# Side-chain substitutions in a nanobody directed at a peptidyl-prolyl cis-trans isomerase

Target sequence: MTLTPDGLYYHDLALGTGEEAQLNDRVTIHYNGWHPDGTLFDSSVALEEPIQFVLGVREVILGWEVGIRGMKVGGRRILVIPPKLGYGSRGLPGVVPRNATLVFEVRLLDVRDQVLQSYRR

Starting nanobody sequence: QVQLVESGGGVVQPGRSLRLSCAASGSVSSIRYMGWYRQAPGKQRELVASINVGSTITNYADSVKGRFTISRDNSKNTMYLQMNSLKPEDTAVYYCYAINKSPIANLDESDYLYWGQGTQVTVSS

Folding the sequences together gives this model.
């Protein structure tokens, strides 16, 4: 596992060969989310419906912004997100306990430059 | 704006069953999680069960595993809690809740948590 300066641990299960996810890019992701005990609490894969968001604009928890930046399309990465990069002492009722560490597997499916995508819309 | 209305509470003998319902209205397409908390006299409110609306992943408190089942009817925007083999320890006010944010979403600056008014369940001989 690699430790970032922000306190995130990550491990690449597969390195991507496509576009690199950078700040302000719109990314398309499949993910699974687990508690440290292996309990699945969320999954876009189970829905067969990937999610999209823009990196760096606070749409997602900070651990995702730190952990996905620099991935390349086709990559698969494990993120171990400490509470301060997730939901902290607040948690998310019935889903994420207070002061919880979260484990995600993320798969980067697509990256679009937000400026270019805005023009093409 | 989500409104939640519980129903199905009552007084039953130990070993019997009840089915709670939680009907959601308003901005229901935005709901990502629903579930049940309960509060017994003199105790803190505790999670009973939750369901991820999209993936249908469920979670249960250890005290109810194997006896309670949470489910949802997407066509009616209604969540259910089937409570089997009820015990006196299950006596509480049961509250439905809903969350309109994904568990990966940044929760800053918006209301995301909604509660029903509660329904009483009493298990007594």
């Amino acid at each position: 596992m690699t430790l970032t300066p922000d306190g995130l641990y990550y491990h690449d299960l597969a390195l991507g060969t496509g576009e690199e996810a950078q700040l302000n890019d719109r990314v398309t992701i499949h993910y699974n989310g687990w508690h440290p005990d292996g309990t699945l609490f969320d999954s876009s894969v189970a829905l067969e419906e990937p999610i999209q968001f823009v990196l760096g604009v606070r749409e997602v928890i900070l651990g995702w912004e730190v952990g996905i930046r620099g991935m390349k399309v086709g990559g698969r990465r494990i993120l171990v997100i400490p509470p301060k990069l997730g939901y902290g002492s607040r948690g998310l009722p019935g889903v994420v306990p207070r002061n919880a560490t979260l484990v995600f597997e993320v798969r980067l499916l697509d990256v679009r430059d937000q400026v270019l995508q805005s023009y093409r819309r | 704006q989500v409104q939640l209305v519980e129903s199905g509470g009552g007084v039953v003998q130990p070993g019997r069953s009840l089915r709670l319902s939680c009907a959601a209205s308003g901005s229901v397409s935005s709901i990502r999680y629903m579930g049940w908390y309960r509060q017994a006299p003199g105790k803190q409110r505790e999670l009973v069960a939750s369901i991820n609306v999209g993936s249908t992943i469920t979670n249960y408190a250890d005290s109810v595993k194997g006896r309670f089942t949470i489910s949802r009817d997407n066509s009616k925007n209604t969540m259910y809690l089937q409570m089997n083999s009820l015990k006196p320890e299950d006596t509480a006010v049961y509250y439905c809740y809903a969350i309109n944010k994904s568990p990966i979403a940044n929760l800053d600056e918006s209301d995301y948590l909604y509660w029903g008014q509660g329904t009483q369940v009493t298990v007594s001989s």

The site on the isomerase comprised a hydrophobic pocket around Y31, V60, I61 and Y87, a stretch from L40 to L47 containing the acidic D42, and a loop from R90 to V95. In the starting model, the nanobody's CDR3 placed I104 in the pocket, CDR2 lay along target L40–L47, and framework and CDR residues together met the loop. Both chains are numbered sequentially, without an antibody numbering scheme.

All structures and binding effects described here were computed and would need to be confirmed by experiment. Each trial was compared with the parent sequence, the best design up to that point, and all substitutions refer to the nanobody.

## 1. I57P+Y97L+N106V

I57P+Y97L+N106V was predicted to impair binding. The variant could not be placed reliably on the target. In the parent, I57 of CDR2 had rested on target L40, F41 and D42, while in CDR3, Y97 had covered target P93 and N106 had hydrogen-bonded to the backbone of target R58 and E59. Three separate areas changed together, so no single cause could be identified.

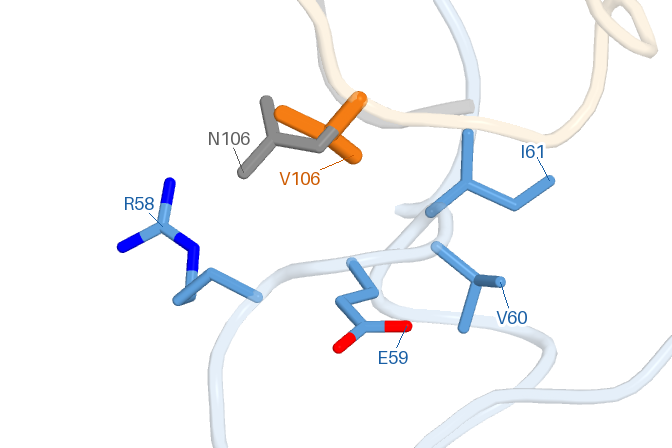
N106V beside target R58, E59, V60 and I61, with the old side chain in gray, the new one in orange and target residues in blue. Here and below, any dashes link polar atoms that lie close in one sampled model; some don't hold up in repeat predictions, and the text doesn't count them.

## 2. I57F+S102G

Predicted affinity was essentially unchanged by I57F+S102G. The larger F57 kept the isoleucine's contacts and extended to target S43 and A46, whereas G102 gave up the serine's marginal contacts in CDR3. Nanobody Y33 and Y37 lost their hydrogen bonds to the target backbone, which may have offset the added packing. The parent was retained.

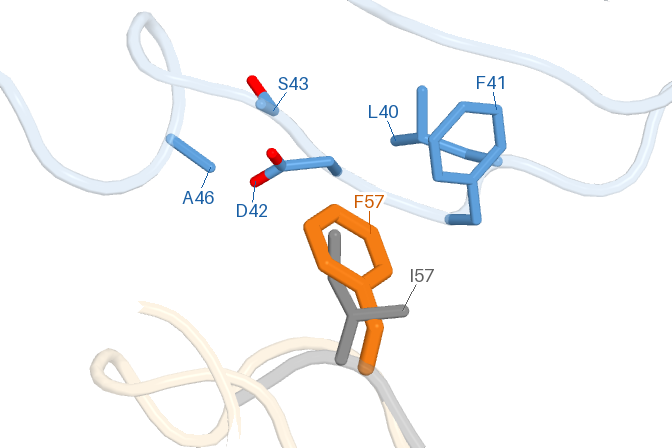
I57F with target L40, F41, D42, S43 and A46.

## 3. K101L+I104T+N106G

The CDR3 variant K101L+I104T+N106G had lower predicted affinity. No dependable model of its complex emerged. K101 had made no lasting contact, but I104 had filled the pocket against target Y31, I51, V60, W64 and F104. A smaller, polar threonine would plausibly suit that cavity less well, and glycine at 106 would remove a hydrogen-bonding side chain while loosening the loop.

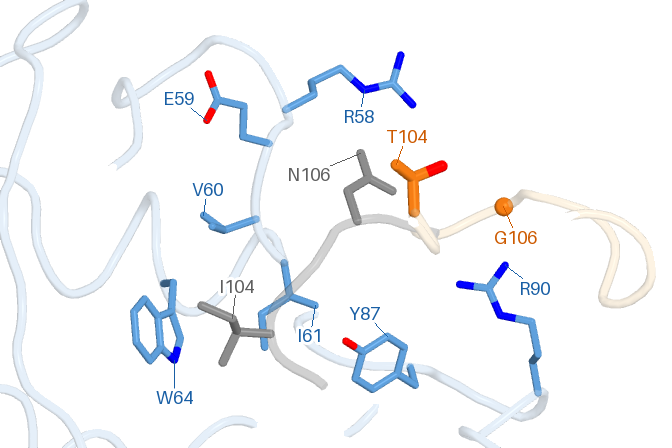
I104T+N106G laid onto the parent's pose, near target R58–I61, W64, Y87 and R90.

## 4. S55R+S102M

S55R+S102M left predicted binding about where it was. In CDR2, S55 had touched target L47, and the long, charged arginine found no steady partner. M102 packed against target D42, which the serine had only grazed, while nanobody L107 lost contact with target Y87. These small changes appeared to balance, and neither substitution was kept.

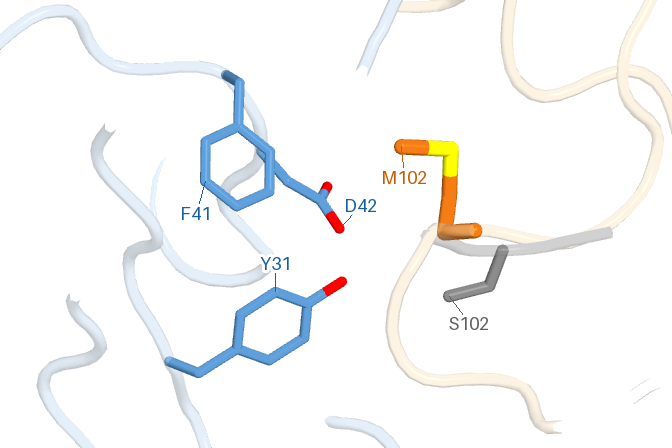
S102M with target Y31, F41 and D42.

## 5. G54A+D108W

With G54A+D108W, predicted affinity again matched the parent's. The added methyl group of A54 in CDR2 rested on target L47, and nanobody S102 gained a hydrogen bond to target D42. Tryptophan at 108 in CDR3 abolished the salt bridge to target R58 and scarcely reached that residue. The bridge was therefore either of modest value or compensated for. The parent stayed in place.

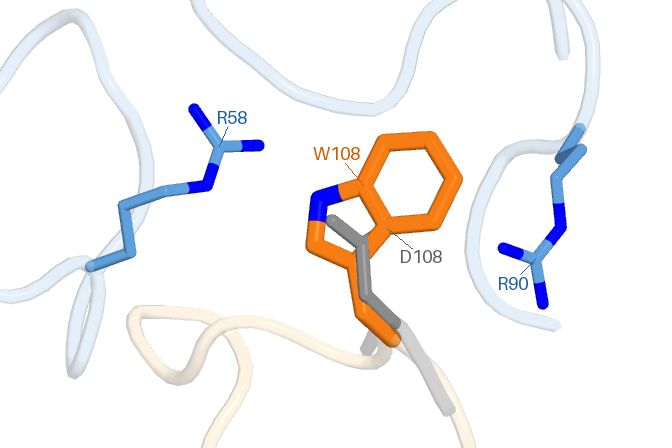
D108W near target R58 and R90.

## 6. N52G+Y97H+Y112G

Predicted affinity fell with N52G+Y97H+Y112G. The binding arrangement became too uncertain to interpret. Previously, N52 in CDR2 had hydrogen-bonded to target D42, and Y97 and Y112 in CDR3 had covered target P93 and L92, respectively. Two glycines and a smaller, more polar histidine probably left too little surface to meet these residues.

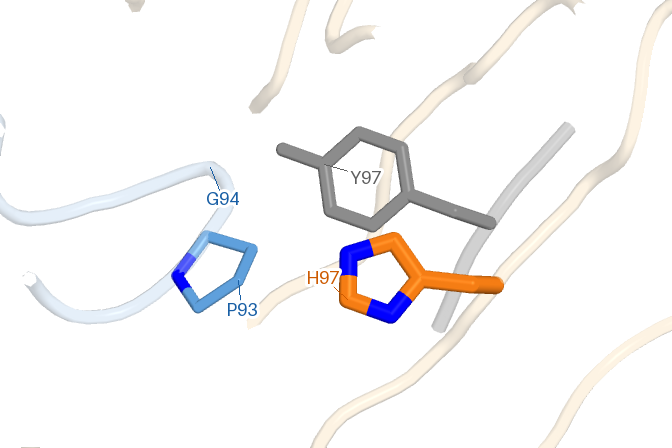
Y97H beside target P93 and G94.

## 7. S55Y+Y97S+N106T

The combination S55Y+Y97S+N106T was predicted to impair binding. It too lacked a well-defined complex. Serine at 97 removed the ring that had lain on target P93, threonine replaced the amide that had bonded to the backbone of target R58, and tyrosine added bulk where S55 had met target L47. Any of these could have contributed.

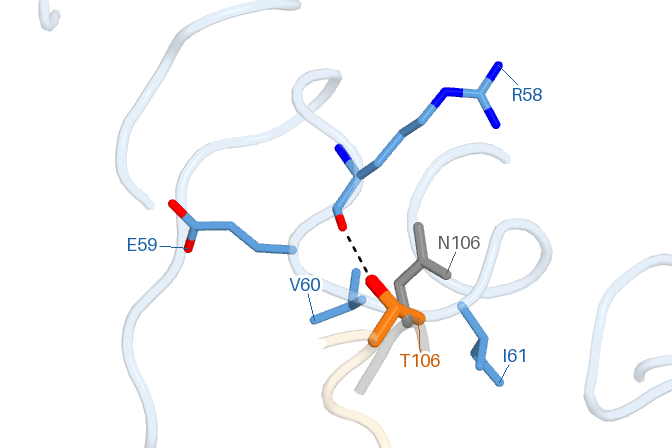
N106T with target R58, E59, V60 and I61.

## 8. N52M+I99L

N52M+I99L was predicted to improve binding. Methionine exchanged the asparagine's hydrogen bond to target D42 for packing against both D42 and target L47, suggesting that a flexible, nonpolar chain suited this patch. In CDR3, L99 lay on target L92 as the isoleucine had. Nanobody Y97 moved from target P93 to a hydrogen bond with the backbone of target G94, and I104 lost its backbone bond to target Y87. This variant became the parent sequence.

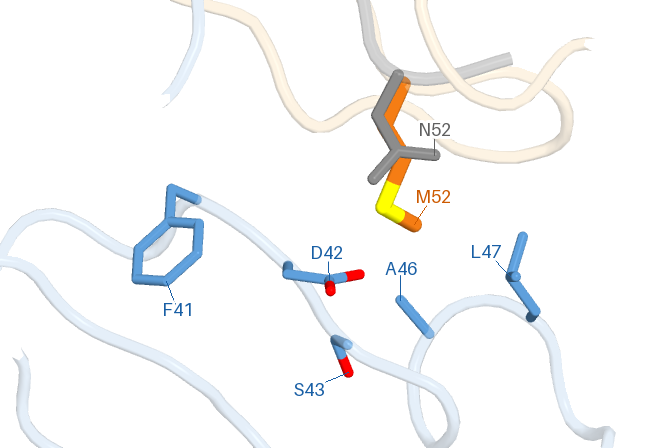
N52M with target F41, D42, S43, A46 and L47.

## 9. P103Y+L107Y

Predicted affinity was lower for P103Y+L107Y, both in CDR3. Y103 hydrogen-bonded to target D42 and packed on target Y87 and L92, but lacked the proline's backbone bond to Y87. Y107 only brushed target R58, whereas the leucine had engaged target R90 and L92. Nanobody R32 gained a salt bridge to target D42, yet Y33 and Y97 each lost a hydrogen bond and I104 left target Y31. The new polar contacts apparently did not repay these losses.

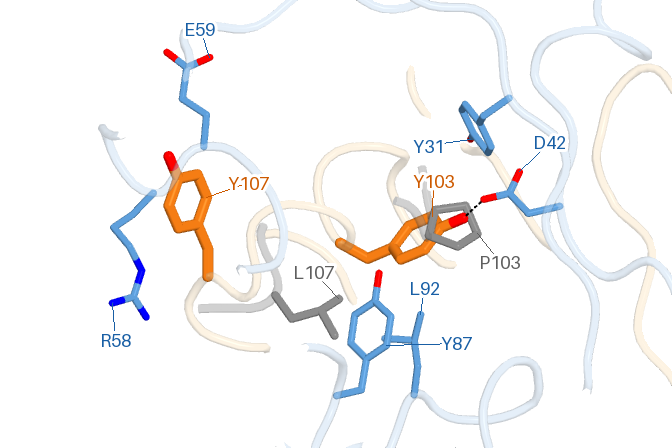
P103Y+L107Y, with the old binder laid onto the new pose, near target Y31, D42, R58, E59, Y87 and L92.

## 10. Y33F+Y97R+L107F

Y33F+Y97R+L107F was predicted to impair binding severely. No credible binding geometry was obtained. Phenylalanine at 33 in CDR1 lacked the hydroxyl through which tyrosine had bonded to target D42 and the backbone of target F41. Arginine at 97 introduced a charge facing the nonpolar target P93 and G94, and F107 enlarged a residue that had fitted against target L92. Their separate effects remained unresolved.

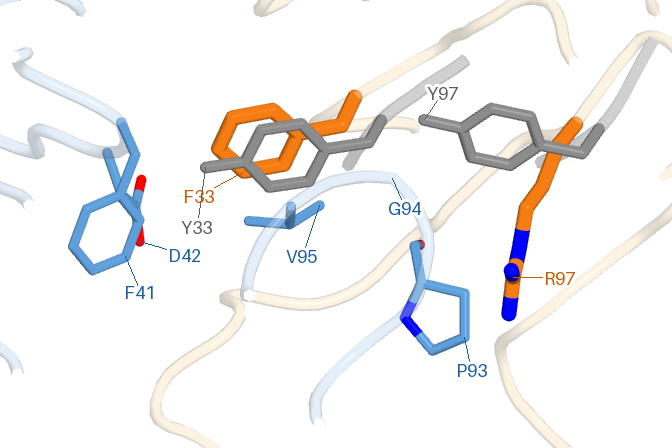
Y33F+Y97R with target F41, D42, P93, G94 and V95.

## 11. P103Y

On its own, P103Y lowered predicted affinity. Proline had lain against target D42 and L92, but tyrosine entered the pocket, contacting target Y31, I51, V60 and W64. It also took over the backbone pairing with target I61 from nanobody I104, which lost contact with target Y31 and I51. In this background, the ring seemed to displace an existing anchor instead of adding another.

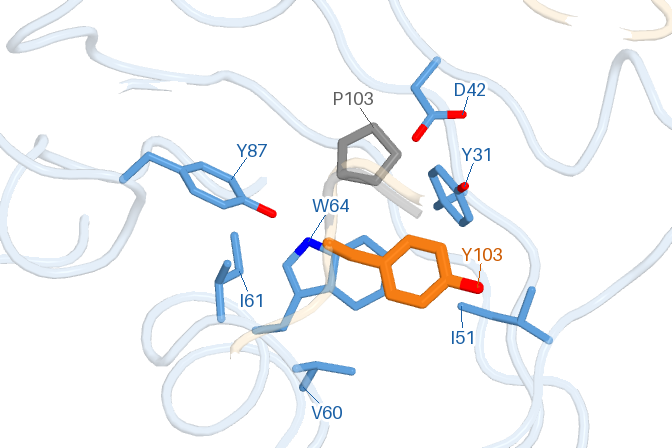
P103Y with target Y31, D42, I51, V60, I61, W64 and Y87.

## 12. L99I

The reversion L99I had no appreciable effect on predicted affinity. Both isomers packed on target L92. Nanobody P103 gained contact with target F41, while Y97 lost its bond to target G94. Because this variant differed from the starting design only by N52M, the gain in trial 8 was most likely due to the methionine. The parent kept L99.

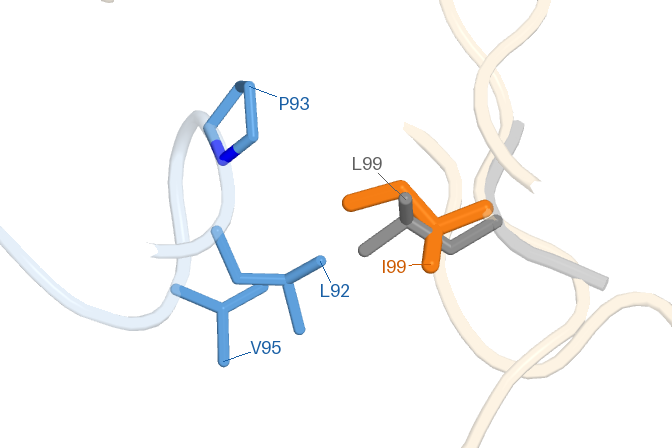
L99I beside target L92, P93 and V95.

## 13. Y97V+I104Y+N106V

Predicted affinity was much lower with Y97V+I104Y+N106V. The short V97 no longer reached target G94, and nanobody Y37 lost its packing on target P93. Y104 still occupied the pocket and paired with the backbone of target I61. V106 kept the backbone pairing with target E59 but lost the asparagine's bond to target R58. Filling the pocket with a larger residue was thus insufficient when the neighbouring contacts were weakened.

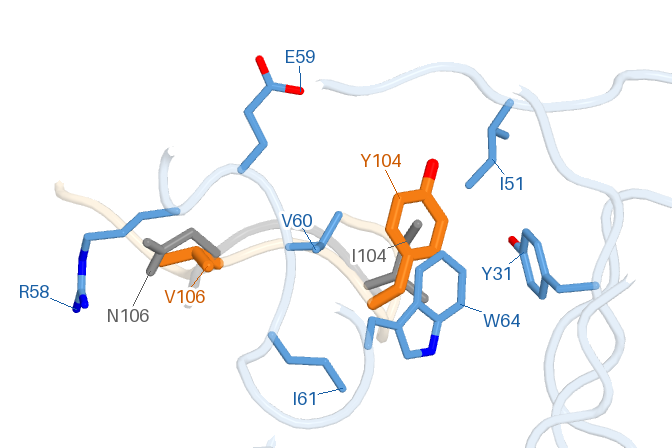
I104Y+N106V with target Y31, I51, R58–I61 and W64.

## 14. R32K+P103Y+Y112W

R32K+P103Y+Y112W raised predicted affinity. In CDR1, where arginine had made no persistent contact, K32 formed a salt bridge with target D42 and a hydrogen bond with target Y31. The broader ring of W112 covered target P93 as well as L92. Y103 gave up the proline's contacts and only skimmed target Y87, while nanobody Y97 switched its hydrogen bond from the backbone of target G94 to that of P93.

Since P103Y alone had been unfavourable, the gain probably arose from K32, W112 or the combination. All three substitutions were carried forward.

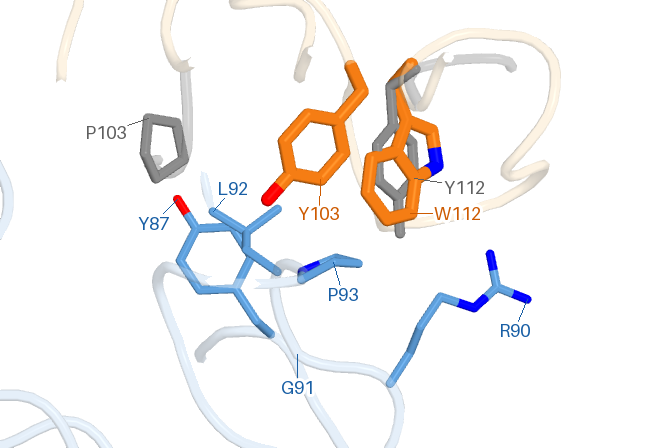
P103Y+Y112W, with the old binder laid onto the new pose, near target Y87 and R90–P93.

## 15. G54Q+Y103I

A large drop in predicted affinity followed G54Q+Y103I. Glutamine, like glycine, made only glancing contact with target L47. I103 turned into the pocket against target V60 and W64, and nanobody Y97 shifted from target P93 back to G94. As in trial 11, pocket entry by residue 103 accompanied a poorer prediction, although an effect of Q54 on the shape of CDR2 could not be excluded.

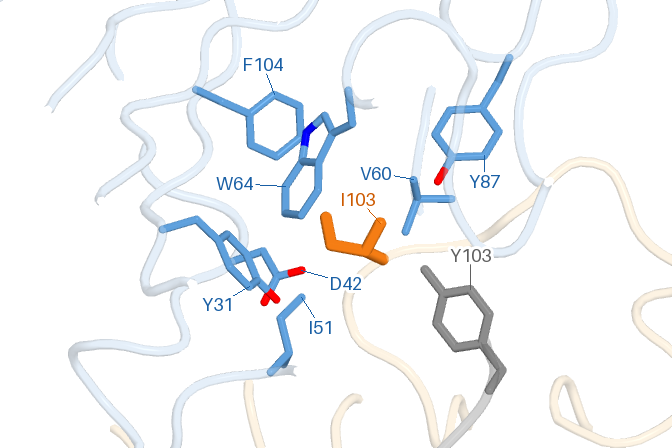
Y103I, with the old binder laid onto the new pose, near target Y31, D42, I51, V60, W64, Y87 and F104.

## 16. L99I

In the current parent, L99I was predicted to improve binding greatly. Isoleucine contacted both target L92 and P93, whereas leucine had met only L92. Elsewhere in the nanobody, Y103 gained a hydrogen bond to target Y87, I104 packed on target V60, and I57 regained target D42. The same substitution had been neutral in trial 12, so the β-branched chain may have helped settle CDR3 only alongside the residues introduced in trial 14. It was retained.

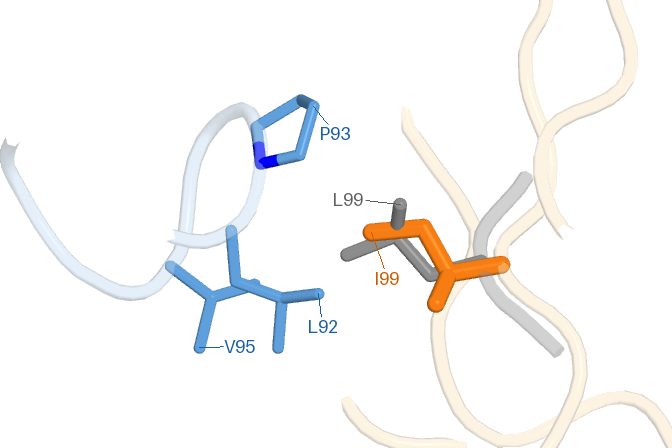
L99I with target L92, P93 and V95.

## Resulting design and requirements of the site

The best design came from trial 16 and carried R32K+N52M+P103Y+Y112W, with position 99 restored to isoleucine. Its interface was modelled with confidence, and its predicted affinity was far higher than that of the starting nanobody.

Final nanobody sequence: QVQLVESGGGVVQPGRSLRLSCAASGSVSSIKYMGWYRQAPGKQRELVASIMVGSTITNYADSVKGRFTISRDNSKNTMYLQMNSLKPEDTAVYYCYAINKSYIANLDESDWLYWGQGTQVTVSS

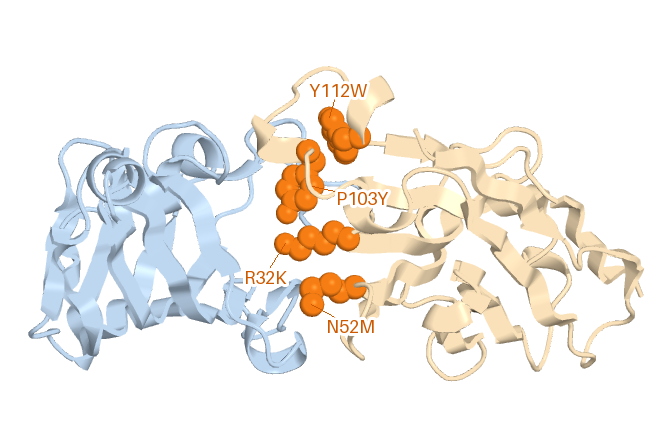
The final complex, with the target in pale blue, the nanobody in pale orange and side chains that differ from the start as orange spheres.

The predictions favoured broad nonpolar coverage of target L92 and P93, supplied by nanobody Y37, Y97, I99, W112 and L113, together with hydrogen bonds to the loop's backbone from Y37, S50, N59 and Y97. Around target D42, they favoured a positive charge at nanobody position 32, a tyrosine at 33 bonding to the backbone of target F41, and hydrophobic chains at 52 and 57. At the pocket, the preferred arrangement had nanobody I104 against target V60 and I61, with Y103 engaging target Y87. That tyrosine, like the advantage of isoleucine at 99, depended on the surrounding sequence.

The predictions disfavoured designs that drew residue 103 into the pocket or replaced Y97, I104 or N106. Those three residues were only ever changed in combination, however, and N106 was not among the final contacts, so their individual importance remained uncertain. Added bulk at positions 55, 57, 102 and 108 brought no predicted benefit in the combinations tried.